User: The target is the terminase small subunit from Frigoriglobus tundricola: MALNSRQLRFIAAYLQGLREGTPCATTAYLSAGYRASRESAHASASRLLASEPVQQLVRPAAQAIEAARLQQVRGLEAMRDQIMEQYGSAPVHTE

The starting binder is an antibody Fv: VH: QVQLQESGAEVMKPGASVKISCKATGYTFTDDYTEWMKQRPGGGLEYIGEINPKNGETYYNEKFKGKATFTADTSSNTAYMQLSSLTSEDSAVYYCAREDISGRYWGQGTTLTVSS VL: DIELTQSPATLSVTPGDSVSLSCRASQSVGSFLHWYQQKSHEPPRLLIKYASQLASGIPSRFSGSGSGTDFTLSINSVETEDFGMYFCGQDYPGPITFGGGTKLEIK

This is the structural model for those sequences.
Amino acid sequence: MALNSRQLRFIAAYLQGLREGTPCATTAYLSAGYRASRESAHASASRLLASEPVQQLVRPAAQAIEAARLQQVRGLEAMRDQIMEQYGSAPVHTE
Amino acid sequence: QVQLQESGAEVMKPGASVKISCKATGYTFTDDYTEWMKQRPGGGLEYIGEINPKNGETYYNEKFKGKATFTADTSSNTAYMQLSSLTSEDSAVYYCAREDISGRYWGQGTTLTVSS
Amino acid sequence: DIELTQSPATLSVTPGDSVSLSCRASQSVGSFLHWYQQKSHEPPRLLIKYASQLASGIPSRFSGSGSGTDFTLSINSVETEDFGMYFCGQDYPGPITFGGGTKLEIK
Repeated sequence: MALNSRQLRFIAAYLQGLREGTPCATTAYLSAGYRASRESAHASASRLLASEPVQQLVRPAAQAIEAARLQQVRGLEAMRDQIMEQYGSAPVHTE
Repeated sequence: QVQLQESGAEVMKPGASVKISCKATGYTFTDDYTEWMKQRPGGGLEYIGEINPKNGETYYNEKFKGKATFTADTSSNTAYMQLSSLTSEDSAVYYCAREDISGRYWGQGTTLTVSS
Repeated sequence: DIELTQSPATLSVTPGDSVSLSCRASQSVGSFLHWYQQKSHEPPRLLIKYASQLASGIPSRFSGSGSGTDFTLSINSVETEDFGMYFCGQDYPGPITFGGGTKLEIK
């Protein structure tokens, strides 16, 4: 199913938010150039995100983003565990 | 390159209707919205509304509801705006436009003169 | 509708001068504010998109700044080809609106 340029801009903006850890369909909808009223943007964004043509692209990309994020976290946890094993039980700094 | 070629200048009497065309080349017509703008002499630009050529969905600025009607013909890659019940307030240059992430591309404009 | 107010209405300058044009929105438009140049009998030409991004083919003497409600277009060392009308336009959700314009004219 072919997507128009606003649908593609919406997907790109939504996925960018997902990569940054702050996904927001309403923000992506507004960034895509839709001329809906601000009051109705939330409902329209939710419908657009849930639509099958959009989900055919978003679903696999979101899965890939999450997989990459988990790989990064596991790498950092392994590094933390190696440090703790080598240098003893120093207090852990919180972020 | 993206080009929007509008139909030629029109001189009309009050009460008539006119249909302005906007032929698109250099992009996939059904991929983007076609926007319509009005500019009166010495005045600023006004947004009339837009059409999605893929499915015919329209959005009209409230000011122009009942005045303007948009259609699109995907077989000729042409968008149309019809203006009805013309008055002297409709005398203006009318632009079609197309927006993507690189910018907004404007047609050359159609001058409409409504006089008795 | 979001109203855009441009000032000044007219700027009279000598080539080589640097100028700033103002556009103020009646409510926040984020960065969805664009600047256009229009010469007599021509369609608008995009100069600056999204408040501060220089459009393709536009000389670097043009720049834009601002976000939210207050925006500025700057022209560093005006050239004779720069005289004409300048409009701001916003495409935040809802109807697109434009400012009334600033005329840049030779002194």

Where do they meet?

Advisor: All structures and outcomes here are computed, and none has been checked by experiment. With each chain numbered sequentially, the site joins two target stretches, A2 to R9 and T27 to R38. It is rich in arginine: heavy E50 forms salt bridges with target R6 and R35, and heavy E99 with target R9. The light chain lies against target L30, S31 and R35.

User: With that as the baseline, what do heavy D31N, heavy Y33I and light I96T do?

Advisor: Heavy D31 shares a backbone hydrogen bond with target S5, heavy Y33 rests against target R6, and light I96 against target R35. The mutant ranks worse. It has no reliable pose, so reduced packing around the arginines is only a possible cause.

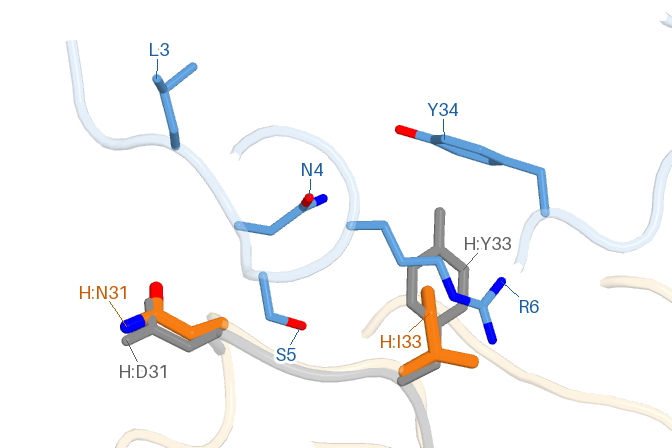
Heavy Y33I and D31N overlaid on the baseline pose near target S5 and R6, with old side chains gray, new ones orange and target residues blue. These views use one predicted model apiece and draw its polar contacts as dashes; the text follows the consensus of the predictions, so the two can differ.

User: What about heavy I101L?

Advisor: Heavy I101 leans on target R9. The mutant ranks about the same, so isoleucine stays. Leucine keeps that contact and adds packing and a backbone hydrogen bond at target S5, yet these bring no clear benefit.

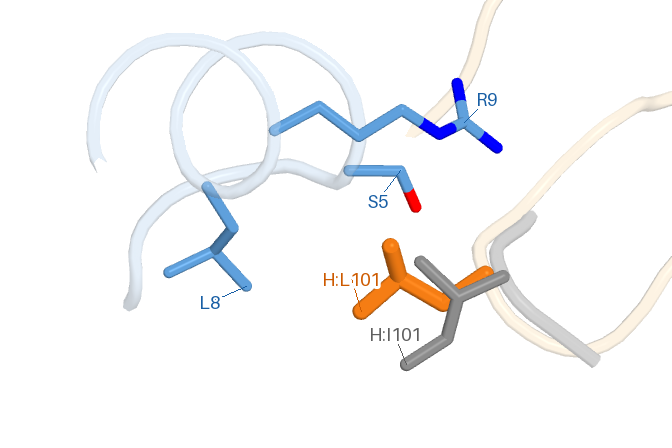
Heavy I101L beside target S5, L8 and R9.

User: And heavy Y33F with light A51K and G94S?

Advisor: Heavy Y33 touches target R6, light A51 has no consistent partner, and light G94 bonds backbone to backbone with target R35. A weaker binder is expected. Its placement is uncertain; losing the tyrosine hydroxyl or glycine's flexibility could matter, as could adding lysine near a positive site.

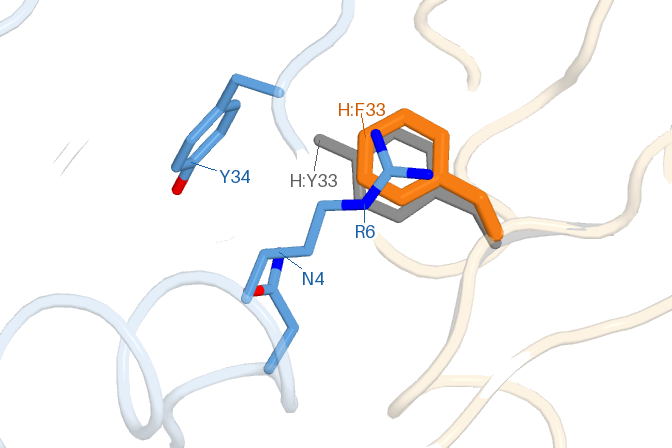
Heavy Y33F overlaid on the baseline pose near target N4, R6 and Y34.

User: How do heavy E35S, heavy E50P and light F32T fare?

Advisor: Heavy E35 grazes target R6 and R35, heavy E50 pairs with both, and light F32 lies against target S31. This combination ranks worse and yields no dependable pose. Removing two acids beside arginines is a plausible cause, though proline could also distort the backbone.

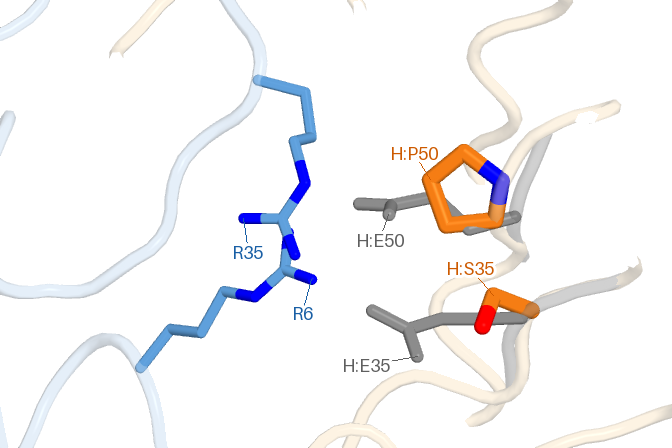
Heavy E50P and E35S overlaid on the baseline pose near target R6 and R35.

User: What happens with heavy Y33M, Y59F and R104Y?

Advisor: Heavy Y33 contacts target R6, heavy Y59 contacts target R35, and heavy R104 puts a like charge near that same R35. The mutant is expected to be a weaker binder. With no trustworthy pose, the cause is unclear, but any relief of repulsion appears insufficient to offset the other effects.

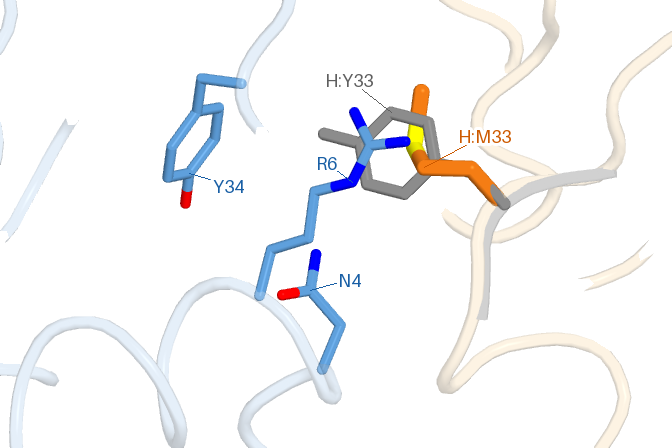
Heavy Y33M overlaid on the baseline pose near target N4, R6 and Y34.

User: What does heavy D100G do?

Advisor: Heavy D100 only brushes target R9. The mutant ranks better and becomes the baseline. The glycine backbone hydrogen-bonds to target R9, and heavy E99 gains a backbone bond to target S5, while heavy I101 stops packing against R9. Glycine probably lets the loop settle where its backbone can meet these polar groups.

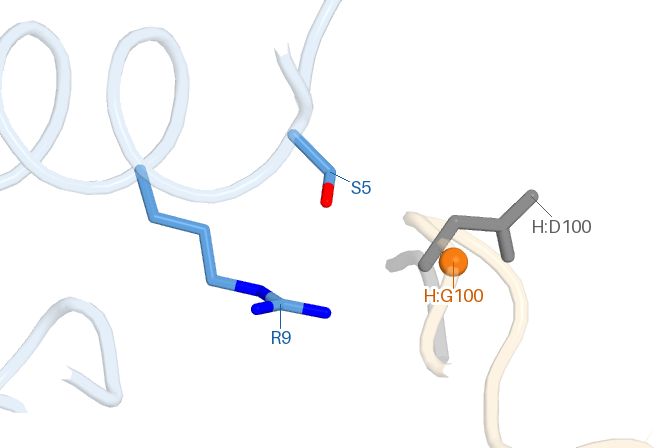
Heavy D100G beside target S5 and R9.

User: And heavy D31N alone?

Advisor: Heavy D31 holds target S5 backbone to backbone. The ranking is essentially unchanged, and aspartate stays. Asparagine makes the same bond, as suits a contact that does not use the side chain.

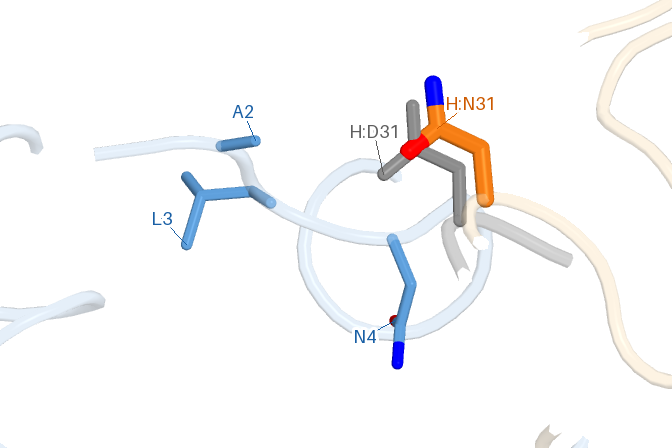
Heavy D31N beside target A2, L3 and N4.

User: What about heavy D32G?

Advisor: Heavy D32 hydrogen-bonds to target S5. This mutant ranks far worse, and cannot be placed with confidence. Glycine removes the acceptor for that bond and may also loosen the loop.

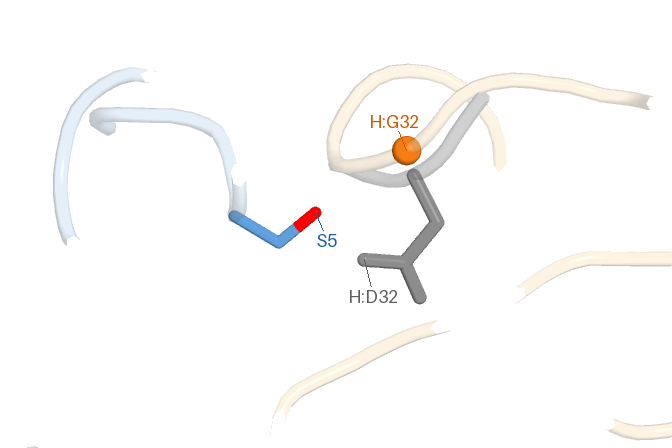
Heavy D32G overlaid on the baseline pose near target S5.

User: How does heavy K54Q compare?

Advisor: Heavy K54 donates a hydrogen bond to the backbone of target A2. The mutant is expected to be a stronger binder and is carried forward. Glutamine keeps that bond and adds one to target N4. Its neutral amide can both donate and accept, and shedding a positive charge may suit this basic site.

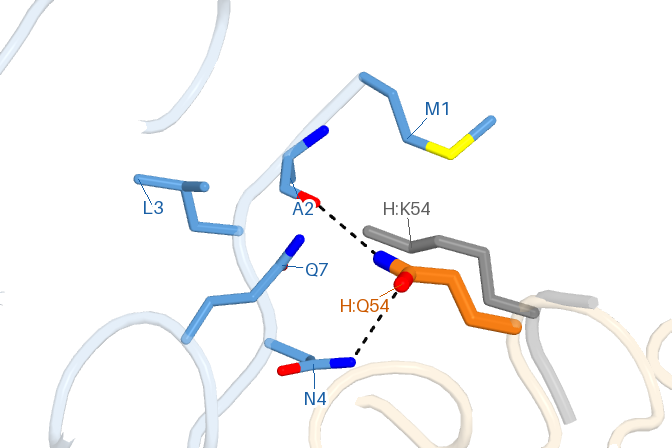
Heavy K54Q beside target A2, N4 and Q7.

User: And heavy Y33T?

Advisor: Heavy Y33 lies against target R6. A far weaker binder is expected, and no reliable pose emerges. Short, branched threonine probably cannot replace what tyrosine's ring and hydroxyl offer beside the arginine. This may also help explain the earlier mutants that replace this tyrosine.

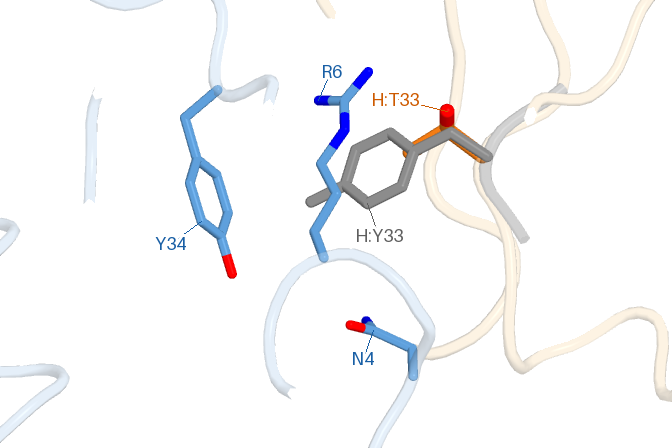
Heavy Y33T overlaid on the baseline pose near target N4, R6 and Y34.

User: What comes of heavy D31L with light Y92Q and I96Y?

Advisor: In the baseline, heavy D31 bonds through its backbone to target S5, light Y92 hydrogen-bonds to target R35 and R38, and light I96 touches R35. Together the substitutions rank worse. Heavy L31 adds packing against target A2 and N4, and light Y96 bonds to target R6, but light Q92 lacks the R38 bond and heavy Q54 loses target N4. The lost polar contacts may outweigh the gains, though no single substitution can be blamed.

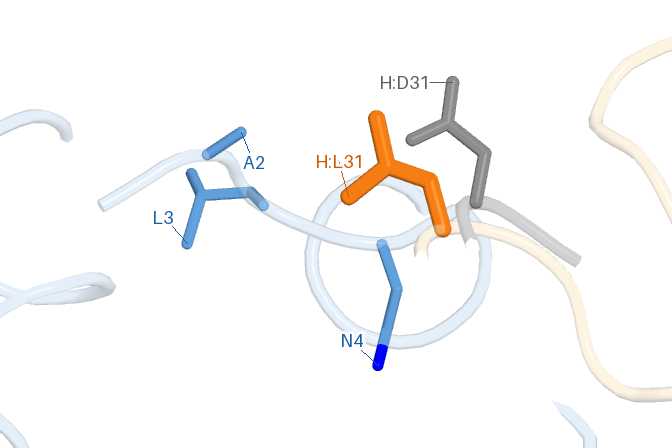
Heavy D31L beside target A2, L3 and N4.

User: What about light P93I?

Advisor: Light P93 sits against target L30. The mutant ranks worse. Isoleucine contacts target S37 and R38 instead, and light Y92 loses its backbone bond to target R35. Giving up the hydrophobic contact with L30 is a likely cost.

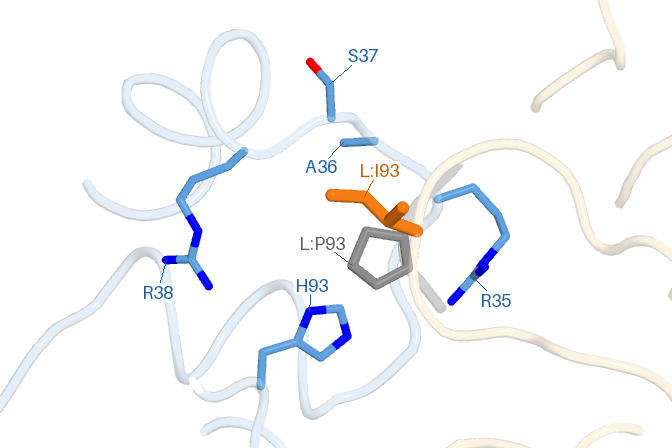
Light P93I beside target R35, A36, S37 and R38.

User: And heavy Y59D with light Y50F and D91G?

Advisor: Heavy Y59 rests on target R35, light Y50 skims target R9, and the backbone of light D91 bonds to R35. This mutant ranks far worse. Heavy D59 hardly reaches R35, neither new light residue holds a steady contact, and heavy E50's packing and light Y92's backbone bond at R35 disappear. Dismantling this arginine's surroundings probably costs more than a nearby acid can repay.

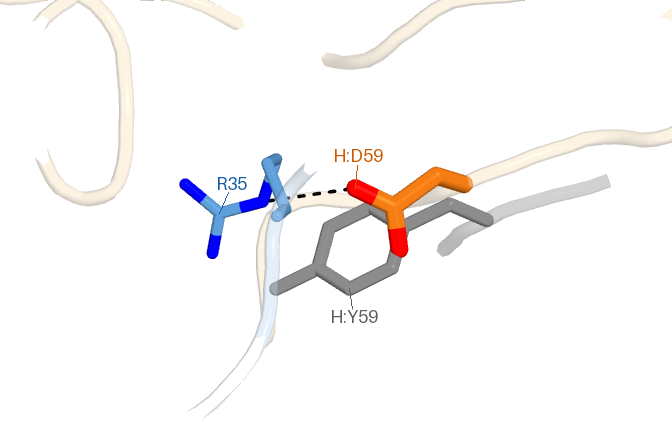
Heavy Y59D beside target R35.

User: How do heavy E99D, light F32N and light P93M fare?

Advisor: Heavy E99 now forms salt bridges with target R6 and R9 and a backbone bond to target S5. Light F32 touches target S31, and light P93 target L30. The mutant ranks better and becomes the baseline.

Heavy D99 keeps the R9 bridge and S5 bond but lets go of R6. Light N32 adds a hydrogen bond to the backbone of S31. Light M93 reaches target S37 and R38 while retaining L30, which isoleucine does not, perhaps because methionine is longer and more flexible. Light Y92 trades its bond to target R35 for packing against L30 and S31, and heavy Q54 loses target N4. This comparison cannot divide the credit.

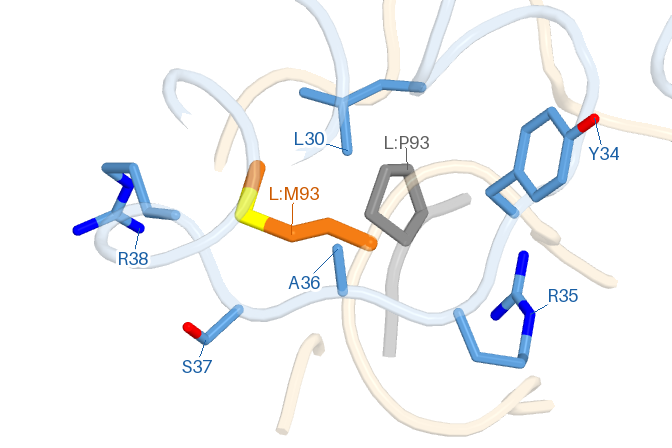
Light P93M beside target L30, S37 and R38.

User: What does light N32F do on this baseline?

Advisor: Light N32 both touches target S31 and bonds to its backbone. Restoring phenylalanine is expected to give a weaker binder, so asparagine stays. The packing survives but the bond goes, as do the heavy E35 salt bridge to target R6 and the heavy D99 and I101 contacts with target S5. Bonds to target N4 and R38 return without compensating. The amide therefore seems useful here, perhaps by steadying the whole pose.

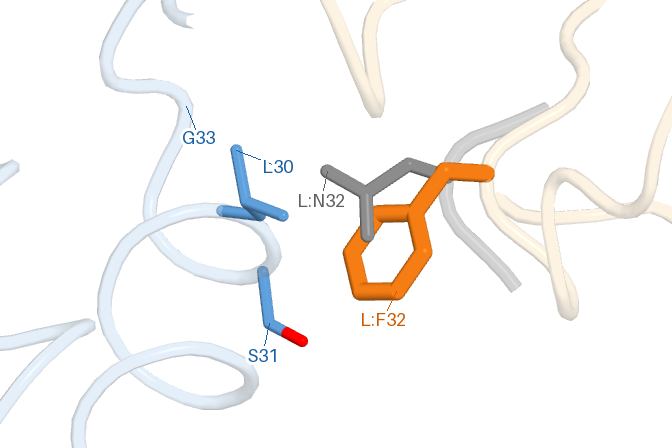
Light N32F beside target L30, S31 and G33.

User: Which design ranks best overall?

Advisor: The one carrying heavy K54Q, E99D and D100G with light F32N and P93M. It ranks far better than the start, and its interface is predicted with confidence: VH: QVQLQESGAEVMKPGASVKISCKATGYTFTDDYTEWMKQRPGGGLEYIGEINPQNGETYYNEKFKGKATFTADTSSNTAYMQLSSLTSEDSAVYYCARDGISGRYWGQGTTLTVSS VL: DIELTQSPATLSVTPGDSVSLSCRASQSVGSNLHWYQQKSHEPPRLLIKYASQLASGIPSRFSGSGSGTDFTLSINSVETEDFGMYFCGQDYMGPITFGGGTKLEIK

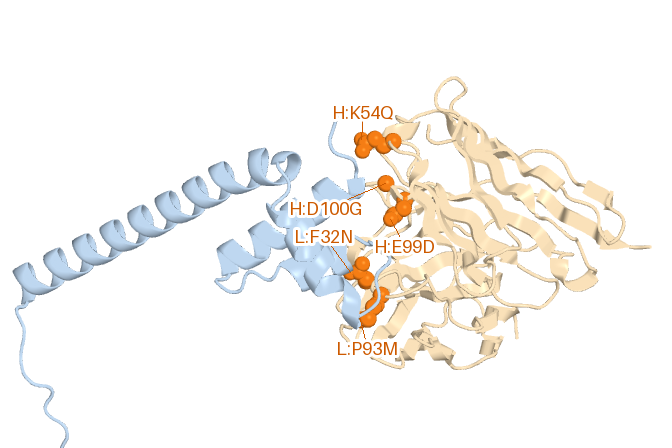
The whole final complex, with the target pale blue, the binder pale orange and side chains that differ from the start as orange spheres.

User: What does this target want from a binder?

Advisor: The predictions favor acids and tyrosines around its arginines. Heavy E35, E50 and Y33 meet target R6; heavy D99 and light Y50 meet target R9; and heavy Y47, E50 and Y59 flank target R35, helped by backbone bonds from light D91 and G94.

Single substitutions support tyrosine at heavy 33, aspartate at heavy 32 for target S5, glycine at heavy 100 for a backbone bond to target R9, and asparagine at light 32 for the backbone of target S31. Glutamine is favored over lysine at heavy 54, although its contacts do not persist in the final design. At light 93, a flexible hydrophobic side chain that keeps target L30 looks suitable, though methionine is never tested alone.

The predictions argue against trimming heavy D32 or Y33 and, from combined substitutions only, against stripping the acids near target R6 or the packing around target R35. Extra contacts alone do not assure a better rank.